# Tuning a minibinder against a Morganellaceae glycosyltransferase

A phenylalanine on a loop is the landmark of this site on a Morganellaceae glycosyltransferase. Near it lie a methionine, acidic side chains and a stretch of hydrophobic helix. We started from a 64-residue minibinder and made each round's changes on the best design so far. Every structure and binding outcome here is a prediction, with no affinity measurement behind it.

Target sequence, possibly a single domain: MARDNYTRFLYVGRIIAYEQKNINELFYALSKLNGDWTLDIVGDGEDTDFLKNLALELDIEAKINWHGWQKNVWKYIKENVKYTSALVLSSTYEGFPMVLCEASSYGIFCISSNCPTGPEDIITPELNGLLYPVKDVASLANHLQSIIDGRLLPTHNEIKNAITKFNDENFANRLLSALKLS

Starting binder: SKKKVKEYIVKFKGKTVIFKNLKLKEYKSAFHKLLIFIFVNYGDKELVRKLDKKFQEFVKENFN

Here is the predicted structure of the unmutated complex.
């Protein structure tokens, strides 16, 4: 994904407040920001109307673009959203959050809650993203604000390289090291 | 969970990976690294989802 001179946040996934995706936490963090930003939401879910109403209450509704469900999400984003500063995930829990792998593979910087489980395995802090404690709205807001304030982000290639280190030549050795097995 | 399970076997793309004698947290971490490897080297998202679903079932059956 390309970047421009505007701060553009991205959310990709089901539209769920509280458990599991916890998008209300993202909205509370966004409501604390100073400066120009937008959020693109790609997906659908049962809490769409609730979150649209919350955005009105928080006075952020004008900055949110709702794209709906898309069959080929990353193709859609490249062609229609075009520019992304960072993808955000505010989940209270995950199995394996593949969206973080996908975003990293496209060179998109990720800001994720360090929820159980998965984000800490995919995100190398400062390289392909940042982690914040679940329910820590202030920490999330600080990360988002830093991007608005001109935080120097890694290049697309640096972000991609955070996950490509798992290659065939060293797979067994890296896996054994991570498992701490005898 | 604090329980140790002797092994969990994963087969994919003609390969076999065996996880042995781990606590639940260690199983999750090791398995997630395997999923990242599969994503990076094959790009096969459906396989990643399928394996994750099977792993969640293994966890439910063996760790509550």
């Amino acid at each position: 994904m390309a970047r421009d001179n505007y701060t553009r946040f991205l959310y990709v996934g089901r539209i769920i407040a509280y458990e599991q995706k916890n998008i209300n936490e993202l909205f509370y963090a966004l409501s604390k920001l100073n400066g120009d930003w937008t959020l693109d939401i790609v997906g659908d879910g049962e809490d769409t109307d609730f979150l649209k109403n919350l955005a009105l209450e928080l006075d952020i509704e004008a900055k949110i673009n709702w794209h709906g469900w898309q069959k080929n999400v990353w193709k859609y984003i490249k062609e229609n959203v075009k520019y992304t500063s960072a993808l955000v995930l505010s989940s209270t829990y995950e199995g394996f959050p593949m969206v973080l792998c996908e975003a990293s593979s496209y060179g998109i910087f990720c800001i994720s809650s360090n929820c159980p489980t998965g984000p800490e395995d995919i995100i190398t802090p400062e390289l392909n993203g940042l982690l914040y404690p679940v329910k820590d709205v202030a920490s999330l807001a600080n990360h988002l604000q830093s991007i608005i304030d001109g935080r120097l982000l890694p290049t697309h290639n640096e972000i991609k390289n955070a996950i490509t280190k798992f290659n065939d030549e060293n797979f067994a050795n890296r896996l054994l090291s991570a498992l701490k097995l005898s | 969970s604090k329980k140790k399970v002797k092994e969990y076997i994963v087969k994919f793309k003609g390969k076999t990976v065996i996880f042995k004698n781990l606590k639940l947290k260690e199983y999750k971490s090791a398995f997630h690294k395997l999923l990242i490897f599969i994503f990076v080297n094959y790009g096969d998202k459906e396989l990643v989802r399928k394996l994750d679903k099977k792993f969640q079932e293994f966890v439910k059956e063996n760790f509550n």

The binder's first helix lay across the target's F96, D121 and F166. Its second helix met F96, M98 and E102, and its second strand reached L175 and L179. Changed residues always belong to the binder, and the partners they touch to the target.

## Round 1: F37L and D52I

F37, in the first helix, lay against the target's N167, D168 and F171, while D52, in the second, rested on F96. The double change gave a poorer predicted binder. L37 touched F171 and A172 instead, and I52 stayed on F96, but V48 lost that ring. Leucine may cover too little of the phenylalanine's patch, though either change could be responsible.

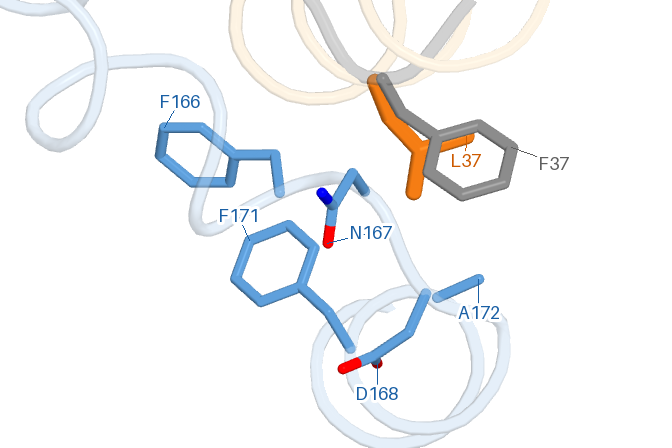
F37L, with the old side chain gray, the new one orange and target residues, including N167, D168 and F171, blue. Here and below, any dashes link polar atoms that lie close in one sampled model; the text goes by what most predictions agree on, which may be fewer bonds.

## Round 2: V17W

V17, on the second strand, only grazed the target's L175. With tryptophan there, the design was less likely to bind, by the model. W17 reached L176, and N41 gained a hydrogen bond to N167, so the contacts do not explain the decline.

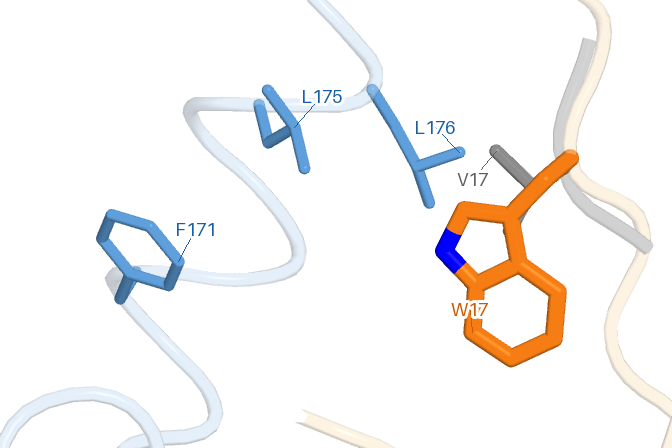
V17W beside the target's F171, L175 and L176.

## Round 3: E26L and K45R

E26, in the first helix, had no lasting partner. K45, in the second, lay along M98 and E102 and formed a salt bridge with the latter. Predicted binding became far poorer. The binder could not be placed reliably, leaving no contacts to interpret. Arginine keeps the charge but has a bulkier tip; that, or losing a helix-friendly glutamate, may have mattered.

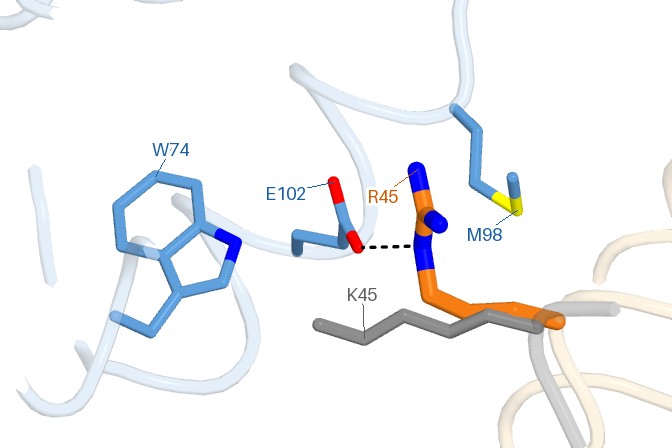
K45R with the target's W74, M98 and E102.

## Round 4: S29L and K45Q

Both old residues held target carboxylates: S29, in the first helix, hydrogen-bonded to D121, and K45 paired with E102. The model judged this variant less likely to bind. L29 merely brushed D121, while Q45 hydrogen-bonded to E102 but left M98. Losing the hydroxyl, the charge or both probably cost it.

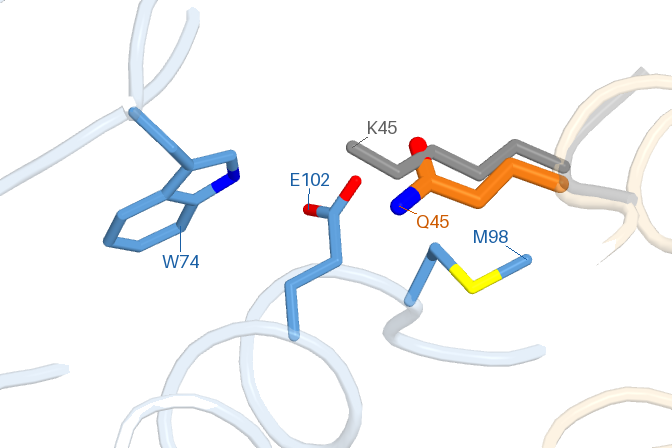
K45Q near the target's M98 and E102.

## Round 5: K33Q

K33, in the first helix, formed a salt bridge with the target's D121 and leaned on F166. Predicted binding was about unchanged, and the starting design stayed in place. Q33 kept F166 without the bridge, suggesting that the chain's packing mattered more than its charge.

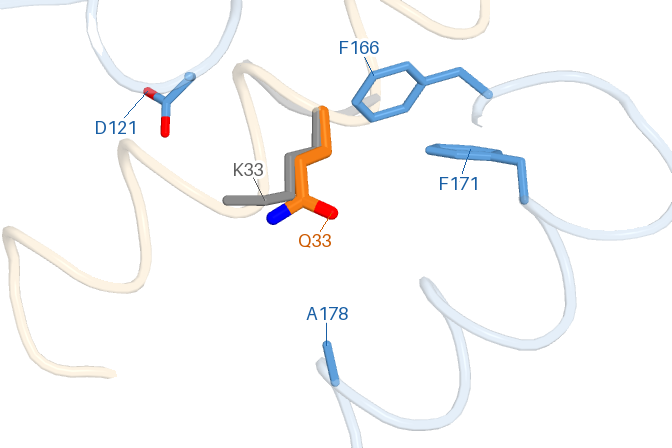
K33Q among the target's D121, F166 and F171.

## Round 6: H32R

H32, in the first helix, nestled against F96, T117, G118 and D121, hydrogen-bonding to D121 and the backbone of G95. Arginine made a poorer predicted binder. It kept the same neighbors, formed a salt bridge with D121 and bonded to T117, but lost G95. The compact imidazole probably fits this loop backbone better than a long, flexible cation does.

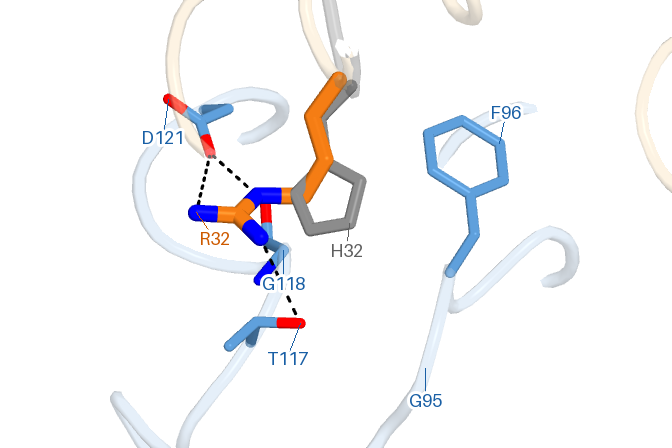
H32R with the target's G95, F96, T117, G118 and D121.

## Round 7: K45M

This time the lysine lying along the target's M98 and E102 was changed alone. The design became less likely to bind, by the model. M45 touched both partners but could form no salt bridge, and the S29 bond to D121 and K33 contact with F166 also vanished. Shape alone seems insufficient here, consistent with the neutral glutamine in round 4.

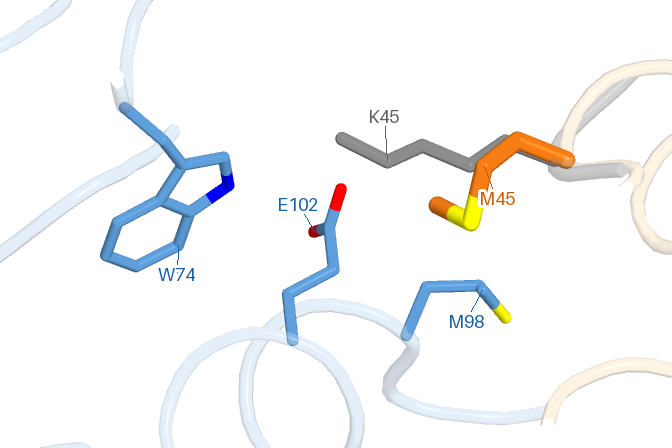
K45M against the target's M98 and E102.

## Round 8: V48A and D52I

In the second helix, V48 sat against the target's F96 and M98, and D52 against F96. The result was a poorer predicted binder, for which no dependable pose emerged. Alanine may leave a hydrophobic gap, but D52I was also present in round 1 and could be the cause.

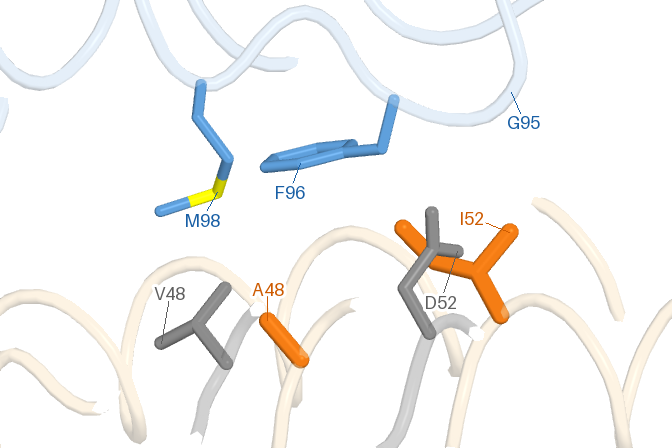
D52I and V48A near the target's G95, F96 and M98.

## Round 9: V17N and R49Q

V17 skimmed the target's L175, and R49, in the second helix, rested on M98. By the model, binding became less likely. Neither new residue held a lasting contact. Glutamine may be too short to cover M98, and asparagine suits a strand less well than valine; the pairing cannot separate these possibilities.

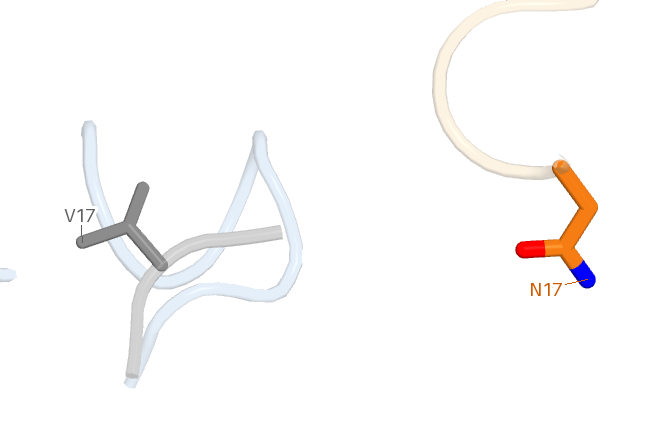
V17N, with the old binder laid onto the new pose and no target residue close enough to draw.

## Round 10: F19Y and L34N

F19, on the second strand, lay on the target's L175 and L179, and L34, in the first helix, on F171. This pair made a poorer predicted binder. The binder moved: Y19 lost touch with the target, N34 met L175, and N41 lost its hydrogen bond to the F166 backbone. Polar groups were probably ill suited to this greasy patch.

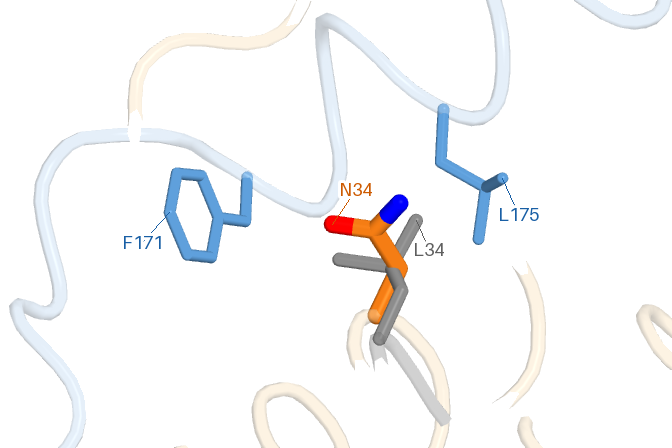
L34N near the target's F171 and L175, with the old binder laid onto the new pose.

## Round 11: K20S and S29L

K20, on the second strand, just reached the target's L181, while S29 hydrogen-bonded to D121. The variant was less likely to bind, by the model. S20 had no regular partner, L29 hardly met D121, and the bonds from H32 and N41 to the target backbone disappeared. With round 4, this casts suspicion on leucine beside the aspartate, although S29L was never tested alone.

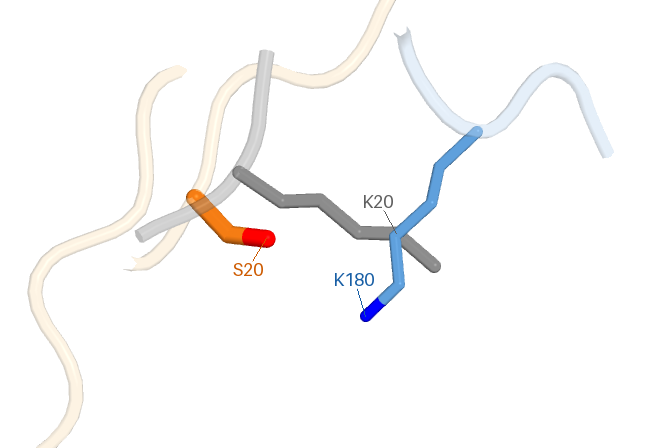
K20S beside the target's K180.

## Round 12: L35A and F37T

In the first helix, L35 leaned on the target's F96, and F37 covered N167, D168 and F171. Shrinking both yielded a poorer predicted binder. A35 still touched F96, T37 reached only A172, and S29 let go of D121. Reduced burial is a plausible reason, as is threonine's weak preference for helices.

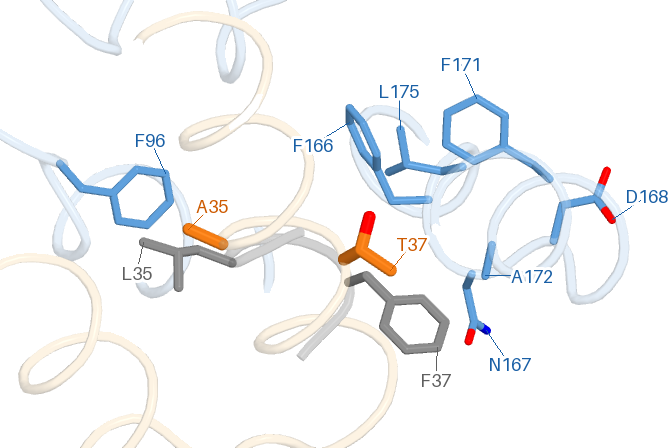
F37T and L35A with target residues including F96, F171 and A172.

## Round 13: L35I

Here the leucine on the target's F96 was exchanged for its isomer. The model found the design less likely to bind. I35 kept F96 and I36 gained I163, but S29 lost D121 and R49 lost M98. Branching close to the backbone may have nudged the helix, suggesting that shape counts here as well as hydrophobicity.

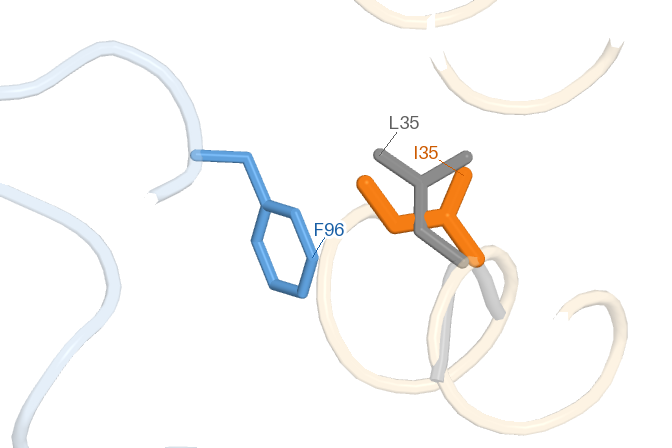
L35I against the target's F96.

## Round 14: Y27L and V48I

Y27, in the first helix, had no persistent target contact, while V48 sat on F96 and M98. This design was a better predicted binder and became the best design so far, with both changes carried forward. L27 remained out of contact, and I48 kept the same partners. Its extra carbon may fill the space more snugly, but L27 could equally have helped the binder's own fold.

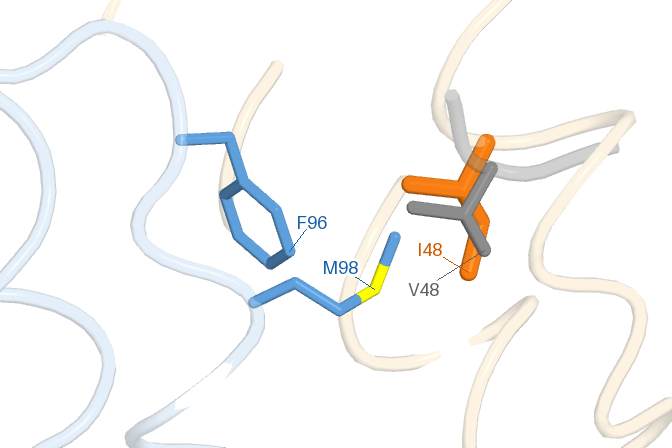
V48I against the target's F96 and M98.

## Round 15: K28Y

In the updated design, K28 of the first helix only brushed the target's T117 and D121. Tyrosine made it more likely to bind, by the model, and was kept in the new best design so far. Y28 settled against T117. A broad, rigid ring probably covers that loop better than a mobile lysine.

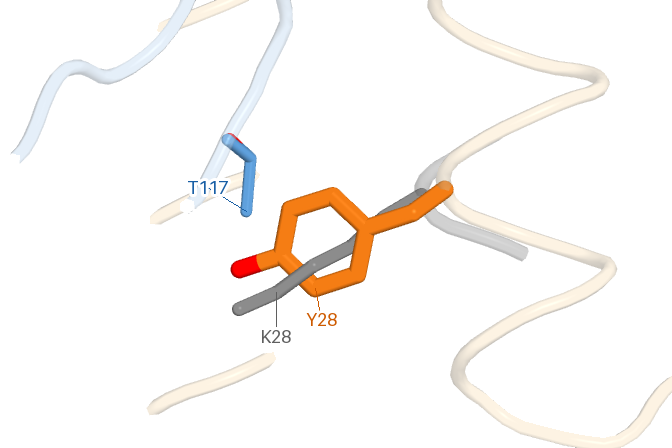
K28Y beside the target's T117.

## Round 16: A30L and I48F

A30, in the first helix, lay just within reach of the target's L175 and L179, and I48 rested on F96 and M98. Enlarging both produced a far poorer predicted binder. L30 still made only glancing contacts. F48 kept its partners, but V40 came off I163 and K45 no longer lay against E102. The ring may have wedged the surfaces apart, though L30 could share the blame.

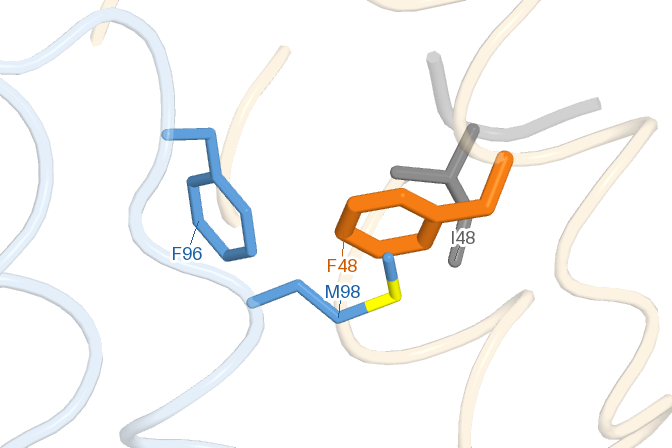
I48F with the target's F96 and M98.

## Round 17: V17W and L35F

V17 now grazed the target's L176, and L35 lay on F96. By the model, the variant was far less likely to bind. W17 met A172 and L176, F35 stayed on F96, and R49 lost M98. Tryptophan had already hurt in round 2, on the starting design; crowding by F35 may have added to the damage.

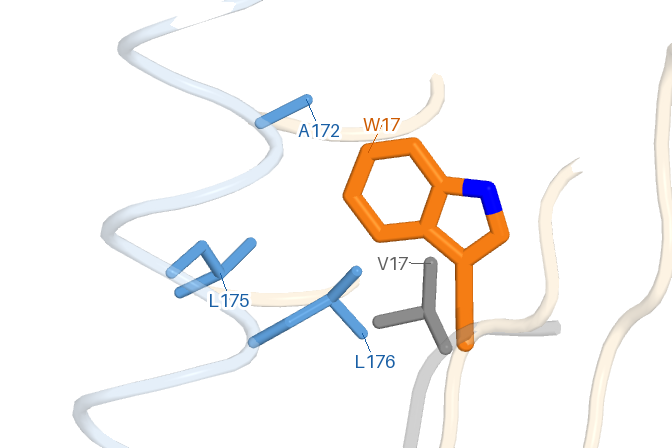
V17W near the target's A172, L175 and L176.

## Round 18: F19L and L35F

F19 no longer held a consistent target contact, while L35 still rested on F96. The outcome was a poorer predicted binder. L19 found no partner and F35 kept F96, but the binder shifted. It gained contacts, including a salt bridge from K25 to the target's E120, while F37 lost F171, N41 lost the F166 backbone and R49 lost M98. The larger ring may have displaced it, although F19L could have disturbed the fold.

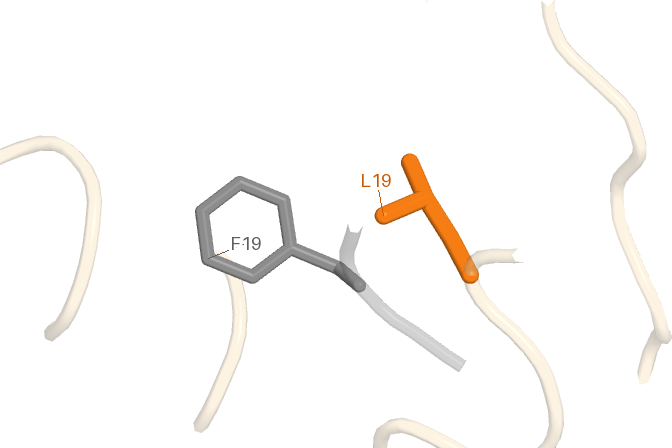
F19L, with the old binder laid onto the new pose and no target residue near enough to draw.

## What this target wants from a binder

The best design overall came from round 15 and carried Y27L, K28Y and V48I. It was a far better predicted binder than the start, with a confidently modelled interface.

Final binder: SKKKVKEYIVKFKGKTVIFKNLKLKELYSAFHKLLIFIFVNYGDKELIRKLDKKFQEFVKENFN

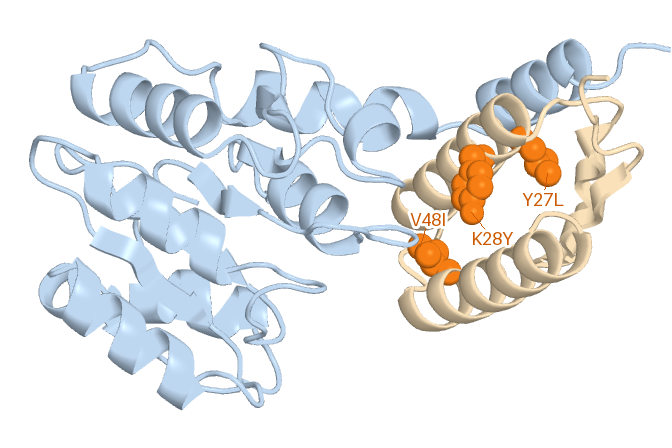
The final complex, with the target pale blue, the binder pale orange and side chains that differ from the start as orange spheres.

The predictions favor a close fit around the target's F96, supplied by the binder's H32, L35, I36 and I48. Leucine fared best at 35, and designs with a medium, branched side chain at 48 outdid those with alanine or phenylalanine, always alongside other changes. The binder's aromatic residues cover the flanks: Y28 on T117, F37 on D168, E169 and F171, and F39 on the helix bearing E102, with V40 nearby on I163.

Among polar contacts, the predictions favor histidine at 32, bonded to the target's D121 and G95 backbone, and lysine at 45, paired with E102. Serine at 29, also bonded to D121, seems worth keeping. So do N41 and D52, which ended up bonded to the backbones of F166 and F96, and R49 on M98. The charge at 33 appeared dispensable.

The model argues against tryptophan at 17 and, less directly, against extra bulk beside F96, smaller residues at 37 and polar groups facing the target's F171 and L175. New contacts alone were a poor guide, since several poorer predicted binders gained them.